# Nanobody design against a Tdi1 domain protein

The target is a T6SS immunity protein Tdi1 C-terminal domain-containing protein from Blastocatellia.

Target sequence: MPLDRRLVVSSADLSEVRSALDSWSWLLRDDEWNPLMVSASGDVFLAHESGEIFRLDTGFGNLTRIAGTIAEFETLLENTEQAEDLLLTPVIEELLNSGRSLAPGQCFGFTILPVFREGSYAAANRFPLSALEHVRVTGEIHAQIQGIEDGQQIRLSVVE

Starting nanobody, numbered sequentially along the chain: QVQLVESGGGLVQAGGSLRLSCTASGYTSGIYFMAWYRQAPGKERELVAAINYRSSEIYADSVKGRFTISRDNTKNTVSLQMDSLKPEDTAVYYCNALGLDRPPPPLHVFWGQGTQVTVSS

Structure prediction before any mutation:
Amino acid sequence: MPLDRRLVVSSADLSEVRSALDSWSWLLRDDEWNPLMVSASGDVFLAHESGEIFRLDTGFGNLTRIAGTIAEFETLLENTEQAEDLLLTPVIEELLNSGRSLAPGQCFGFTILPVFREGSYAAANRFPLSALEHVRVTGEIHAQIQGIEDGQQIRLSVVE
Amino acid sequence: QVQLVESGGGLVQAGGSLRLSCTASGYTSGIYFMAWYRQAPGKERELVAAINYRSSEIYADSVKGRFTISRDNTKNTVSLQMDSLKPEDTAVYYCNALGLDRPPPPLHVFWGQGTQVTVSS
């Protein structure tokens, strides 16, 4: 099935996305990365210099290999169930069906990042903002909490 | 260094209202969000409401429609208007802020000393 264009940030300038990824340099390090797209949920899909495709999860601040080639990635996006998981389609559809919308260049960011136990990926924790600002700010926040094991959350109520 | 100063707590009858206020002083950089948490005796501290740097708001399910968080960006002040108060809202309410101005771990999390809210039946 063709990819629903509402699930991808429209009019994203990939050179500006690359610049916004400077806040993620602590994770991306010295490798060469080329952004391919930003999802409406605020994740960045990246081609590594090896040809492999990764998803940068801006909610938890981690990088996951999702395909060995761009052709494989494109095939994943054509599969309804796989695309729903990669793009968080049910949440985005809930937001759109409630009357929310995204201007060109916007994504649905987080009121409180999901890496915090107080946050979540749910629609109630989402608001529209510039995808560039979203990528930049989430990288800045995760840089301050790097070194936490993958999958762990931070409970703000006990941090002193 | 940042200091959070809370005010506005007190004793109120069920169905009444209170307005809490919290000012962050001494901070010269960005604040990602400010929030109100509460802790009742024998319970864990829980998020009540938060407002982030883009003025996006989130509320605990138990207070939606009754509480309203707001922020005055020029004074780094967050307020919590609490309407239709119930005895189960009785707790110490804490102001919280998360800062973005220092790159090394750990997070820059700041807490107020708390203000008591007591709702009588």

All structures and binding outcomes described here are computed, not measured.

## 1. Y53S

Binder Y53, in CDR2, hydrogen-bonds to target E133 and rests against target V137. Relative to the reference (the best design so far, here the starting nanobody), Y53S greatly weakens the predicted association. The design has no reliable pose, plausibly because serine is too small to cover the helix surface beneath the ring.

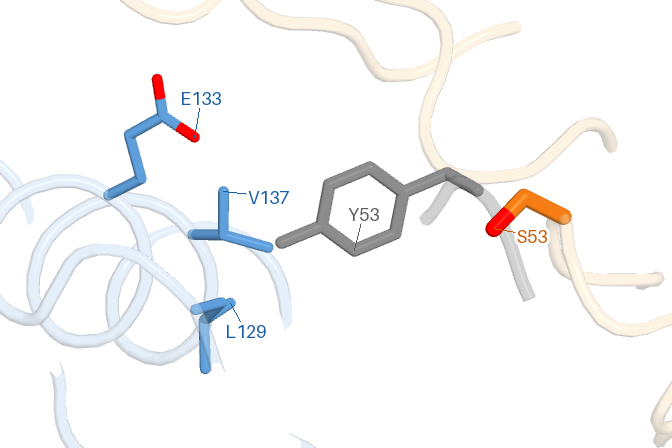
Y53S beside target L129, E133 and V137, with the old side chain gray, the new one orange and target residues blue. In every panel, a dashed line is a polar contact in that particular model; some don't hold up in repeat predictions, and the text doesn't count them.

## 2. Y32Q+Y53V+E57N+G99L

Binder Y32, in CDR1, contacts target I141, and Y53 meets target E133 and V137. Binder E57 and G99 only graze target T111 and Q144, respectively. Introduced into the reference, these mutations produce a large loss in predicted binding. No dependable pose emerges. Losing two interface rings may be responsible, but no mutation is isolated.

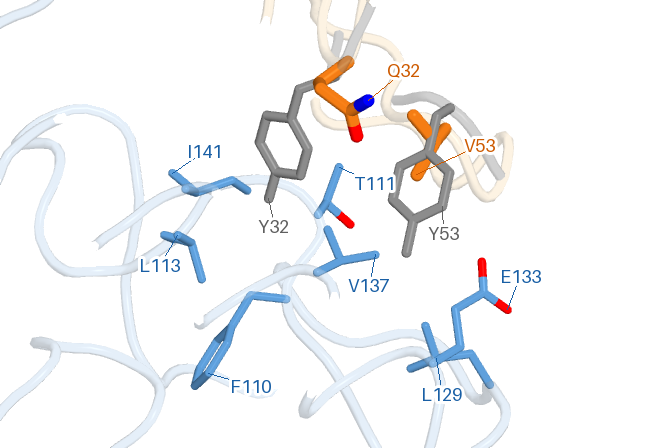
Y32Q and Y53V, overlaid on the reference pose, with target F110, T111, L113, L129, E133, V137 and I141.

## 3. Y53R+S56V

In CDR2, Y53 sits on target E133 and V137, while S56 hydrogen-bonds to target T111 and touches F127. Predicted binding after Y53R+S56V is much weaker. Arginine could in principle pair with target E133, but the model is too uncertain to show this or to separate the two effects.

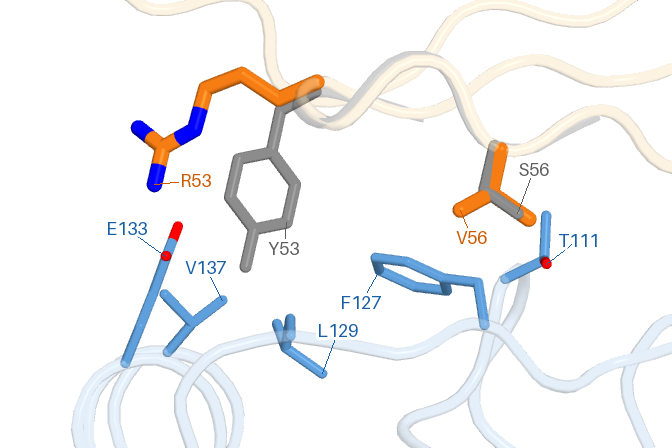
Y53R and S56V, overlaid on the reference pose, with target T111, F127, L129, E133 and V137.

## 4. Y32I

Binder Y32 lies against I141 in a target helix. When Y32I is introduced into the reference, predicted binding declines. Isoleucine keeps that contact, while binder L100 gains target Q144 and binder N52 loses target F127. Hydrophobic contact alone seems insufficient at position 32, where tyrosine also offers reach and a hydroxyl.

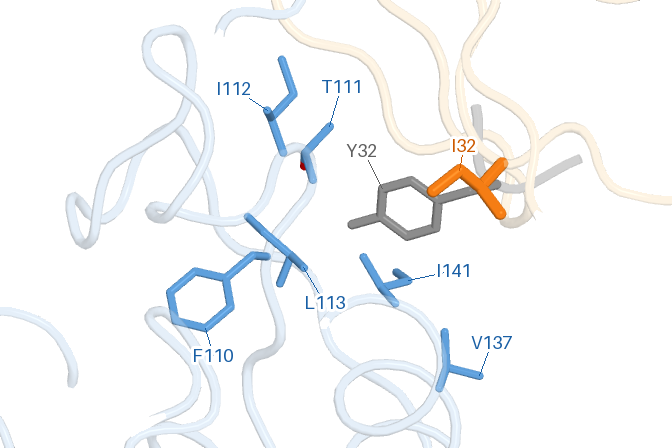
Y32I with target F110, T111, I112, L113, V137 and I141.

## 5. R54A+I58L

In CDR2, R54 forms a salt bridge with target E133 and touches F127, while I58 contacts target T111, I112 and N125. Relative to the reference, R54A+I58L strengthens the predicted association, and both mutations are carried forward.

Binder A54 still meets target F127, L58 keeps target T111 and I112, and Y32 gains a hydrogen bond to the backbone of target L113. The salt bridge appears dispensable, perhaps because it scarcely repays the cost of desolvating and ordering arginine. Neither mutation can be credited alone.

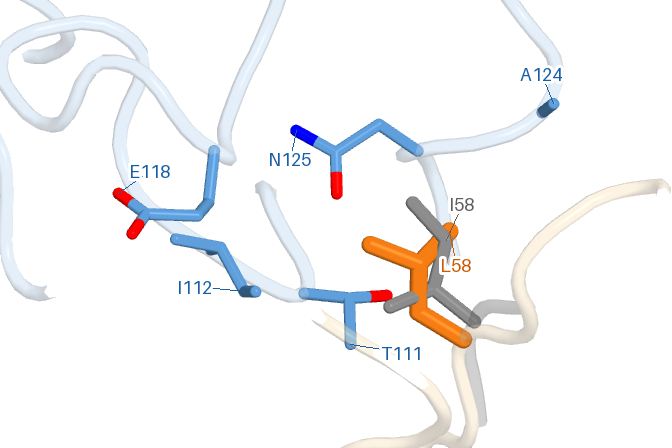
I58L with target T111, I112, E118, A124 and N125.

## 6. S56G

Binder S56 lies against target T111 and F127, hydrogen-bonding to the former. Introduced into the reference, S56G produces a gain in predicted binding and is kept.

Glycine hardly contacts either residue, but its neighbors gain: A54 reaches target L129, the E57 backbone hydrogen-bonds to target T111, and L58 meets target N125. Removing the side chain probably lets CDR2 settle more closely onto the target.

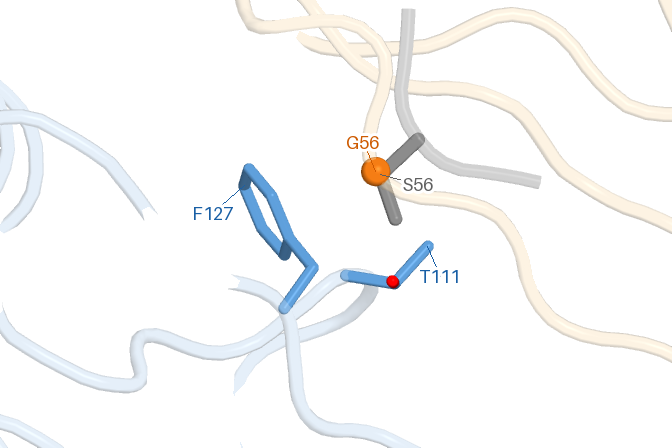
S56G with target T111 and F127.

## 7. Y32F+G56F+L98I+L107Y

Binder Y32 now covers target V137 and I141, and G56 skims target T111 and F127. In CDR3, L98 and L107 share target F116, with L107 also reaching target I145. Modelled binding after these four mutations is much weaker. There is no trustworthy pose. Crowding by phenylalanine at position 56 is one of several possible causes.

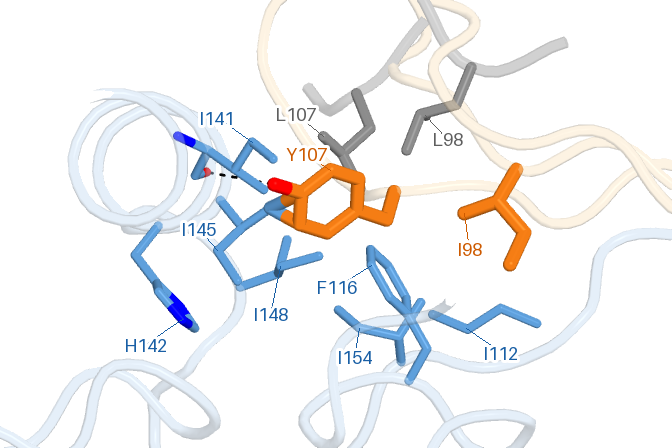
L107Y and L98I with target I112, F116, I141, H142, I145, I148 and I154.

## 8. G30R+E57T

Binder G30, in CDR1, has no stable target contact, and E57 bonds through its backbone to target T111. When G30R+E57T is introduced, predicted binding holds about steady, and the reference is unchanged. Binder T57 keeps the backbone bond, which needs no particular side chain. Binder R30 adds a salt bridge to target E140, with no evident net benefit for the pair.

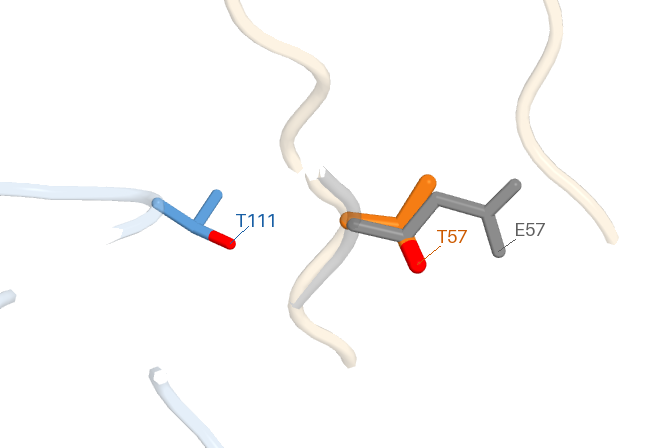
E57T with target T111.

## 9. Y32F+Y53M+G56P+D101N

Binder Y32 contacts target V137 and I141, and Y53 covers target L129, E133 and V137. Binder G56 lies near target T111 and F127, and the D101 backbone bonds to target Q144. Relative to the reference, these mutations greatly weaken the predicted association. The nanobody cannot be placed reliably. Proline may distort CDR2 and methionine lacks a ring, but neither effect is isolated.

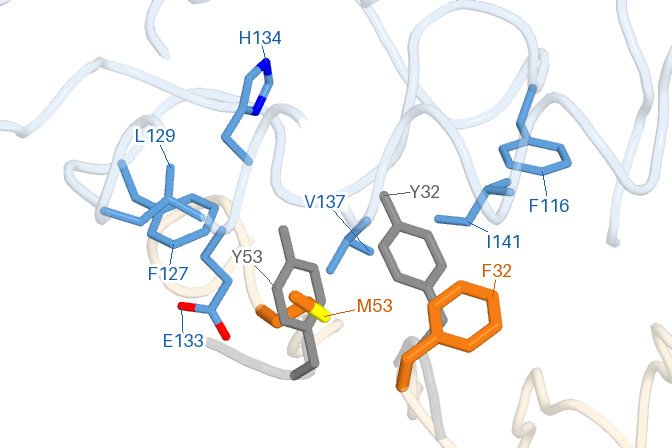
Y32F and Y53M, overlaid on the reference pose, with target F116, F127, L129, E133, H134, V137 and I141.

## 10. L107S

Binder L107 rests on target F116 and I145. Introduced into the reference, L107S produces a loss in predicted binding. Serine makes no lasting contact, and is probably too short and polar for this hydrophobic patch.

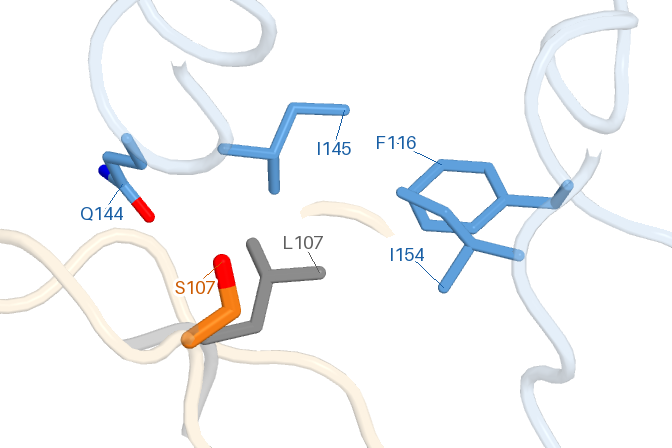
L107S with target F116, Q144, I145 and I154.

## 11. F33Y+E57N+L58V+D101N

Binder F33 touches target L156, and L58 spans target T111, I112 and N125. The backbones of binder E57 and D101 bond to target T111 and Q144, respectively. Predicted binding after these mutations is weaker.

Binder Y33 adds target I112 and F116, plus a hydrogen bond to the target L113 backbone. However, both earlier backbone bonds disappear and V58 misses target N125. These losses may outweigh the added contacts.

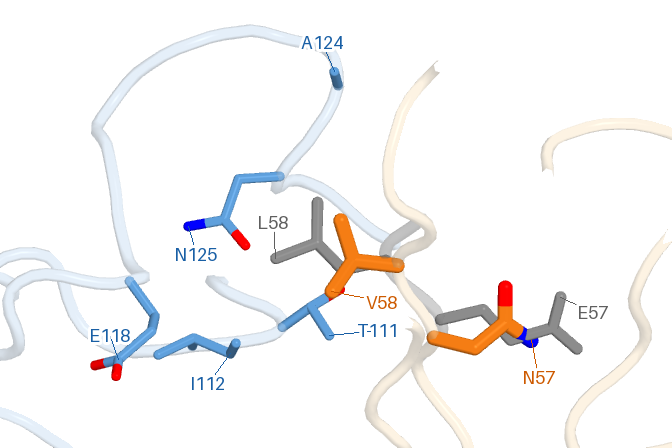
L58V and E57N with target T111, I112, E118, A124 and N125.

## 12. Y53L

Binder Y53 lies across target L129, E133 and V137. When Y53L is introduced into the reference, computed binding declines. Leucine only brushes target E133, while binder A54 loses target L129 and binder V109 loses target V159. This surface seems to need a broad ring more than hydrophobicity alone.

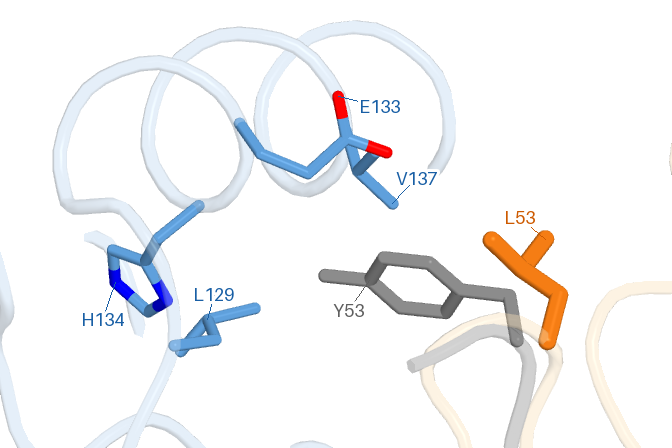
Y53L with target L129, E133, H134 and V137.

## 13. Y32E+L58I

Binder Y32 sits on target V137 and I141, and L58 on target T111, I112 and N125. Relative to the reference, Y32E+L58I greatly weakens the modelled association. Binder I58 retains those partners, but E32 only grazes target V137, the nanobody shifts, and V109 leaves target V159. The likelier cause is a negative charge on a hydrophobic patch near target E140, though it is not tested alone.

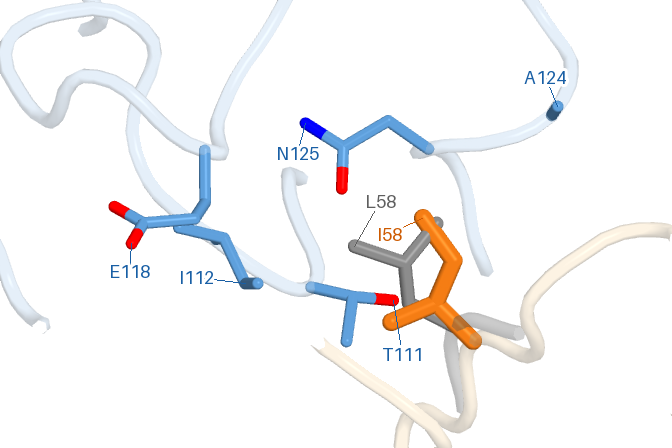
L58I with target T111, I112, E118, A124 and N125.

## 14. Y32W+N52Q+R102P+L107I

Binder N52 hydrogen-bonds to the backbone of target F110 and T111 and touches F127. Binder Y32 meets target V137 and I141, L107 meets target F116 and I145, and R102 has no consistent partner. Introduced into the reference, these mutations produce a large loss in predicted binding. Without a credible pose, contacts cannot explain the result, although a longer amide at position 52 could misalign its hydrogen bonds.

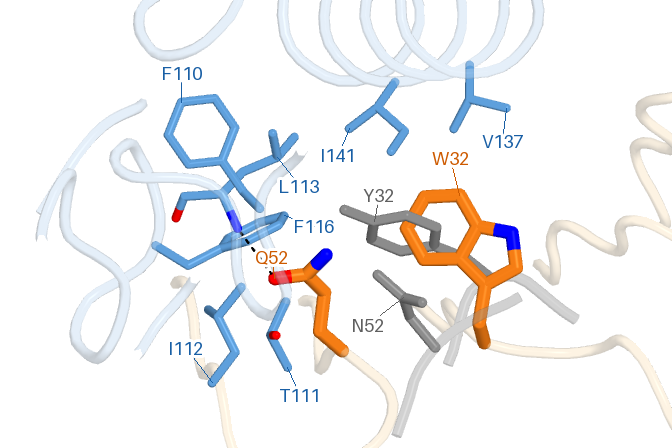
Y32W and N52Q with target F110, T111, I112, L113, F116, V137 and I141.

## 15. L58H+L100W

Binder L58 contacts target T111, I112 and N125, and L100, in CDR3, contacts target I141. Predicted binding after L58H+L100W is much weaker. Binder W100 keeps its partner, but H58 loses target N125 and the D101 backbone no longer bonds to target Q144. The rings may fit poorly, though these modest changes do not fully explain so large a drop.

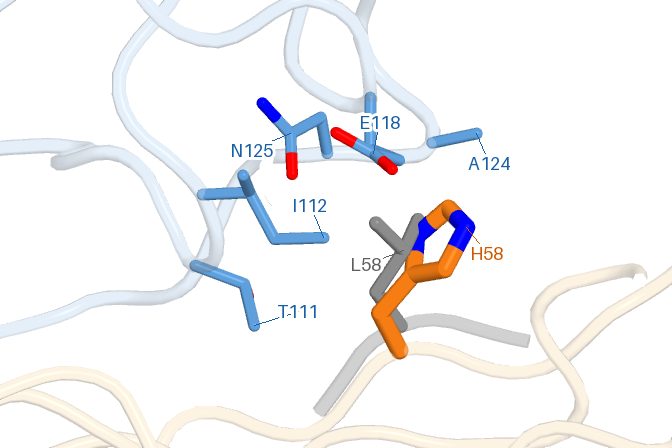
L58H with target T111, I112, E118, A124 and N125.

## 16. G30R+F33I+D101L+P106K

Binder G30 and P106 lack stable contacts, F33 touches target L156, and the D101 backbone bonds to target Q144. When these mutations are introduced, predicted binding improves, and this design becomes the reference.

In CDR1, R30 forms salt bridges with target E133 and E140, I33 adds target I112, and Y32 gains a hydrogen bond to target E140. In CDR3, L101 disengages, K106 skims target Q144, L100 trades target I141 for Q144, and L107 loses target I145. The CDR1 gains plausibly outweigh these losses, but no single mutation can take the credit.

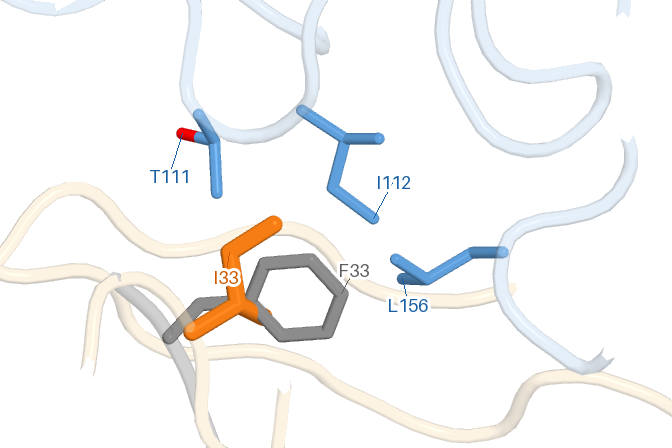
F33I with target T111, I112 and L156.

## 17. Y53W+P105L

Binder Y53 covers target L129, E133 and V137, while P105 lightly touches target Q144. Y53W+P105L leaves the predicted association about the same as the reference and is not kept. Both new residues retain those contacts, although binder N52 packs less against target T111 and A54 loses target L129. Another large aromatic appears acceptable at position 53.

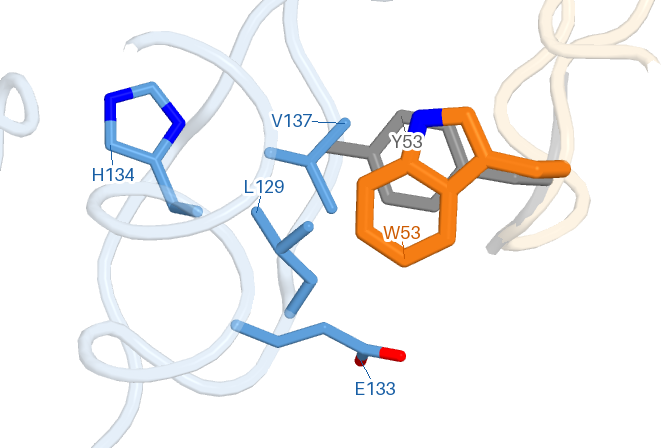
Y53W with target L129, E133, H134 and V137.

## Best design

Design 16 is the best overall, with far stronger predicted binding than the start and a confidently modelled interface. It carries G30R+F33I+R54A+S56G+I58L+D101L+P106K.

Final sequence: QVQLVESGGGLVQAGGSLRLSCTASGYTSRIYIMAWYRQAPGKERELVAAINYASGELYADSVKGRFTISRDNTKNTVSLQMDSLKPEDTAVYYCNALGLLRPPPKLHVFWGQGTQVTVSS

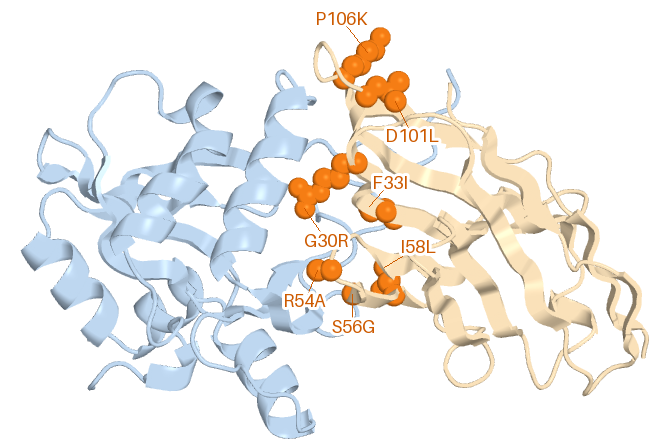
The whole final complex, with the target pale blue, the binder pale orange and side chains that differ from the start as orange spheres.

## What this target wants from a binder

Against the target's helical surface, the predictions favor tyrosine at binder position 32, covering target V137 and I141, and a large aromatic at 53, covering target L129, E133 and V137. Arginine at 30 complements target E133 and E140, though its own benefit is unproven.

Around target F110 to I112 and F127, they favor a close-fitting CDR2. Glycine at 56 is the only gain traced to a single mutation. Alongside it, binder N52 and the backbone at 57 supply hydrogen bonds, while A54 and L58 provide nonpolar contact.

Elsewhere, the favored design places binder I33 on target I112 and L156, and L98 on target F116 and L156. Binder L100 and L107 both end up against target Q144. In the nanobody framework, Y37 and L47 meet target E118 and W111 meets target S157, but these positions are never varied.

The predictions disfavor serine or leucine at binder position 53, isoleucine at 32 and serine at 107. Evidence from combined mutations also cautions against an acid at 32, bulk or proline at 56, and histidine at 58 paired with tryptophan at 100. An added salt bridge or extra contacts at one residue do not ensure better predicted binding, so each mutation is best judged by its effect on the whole interface.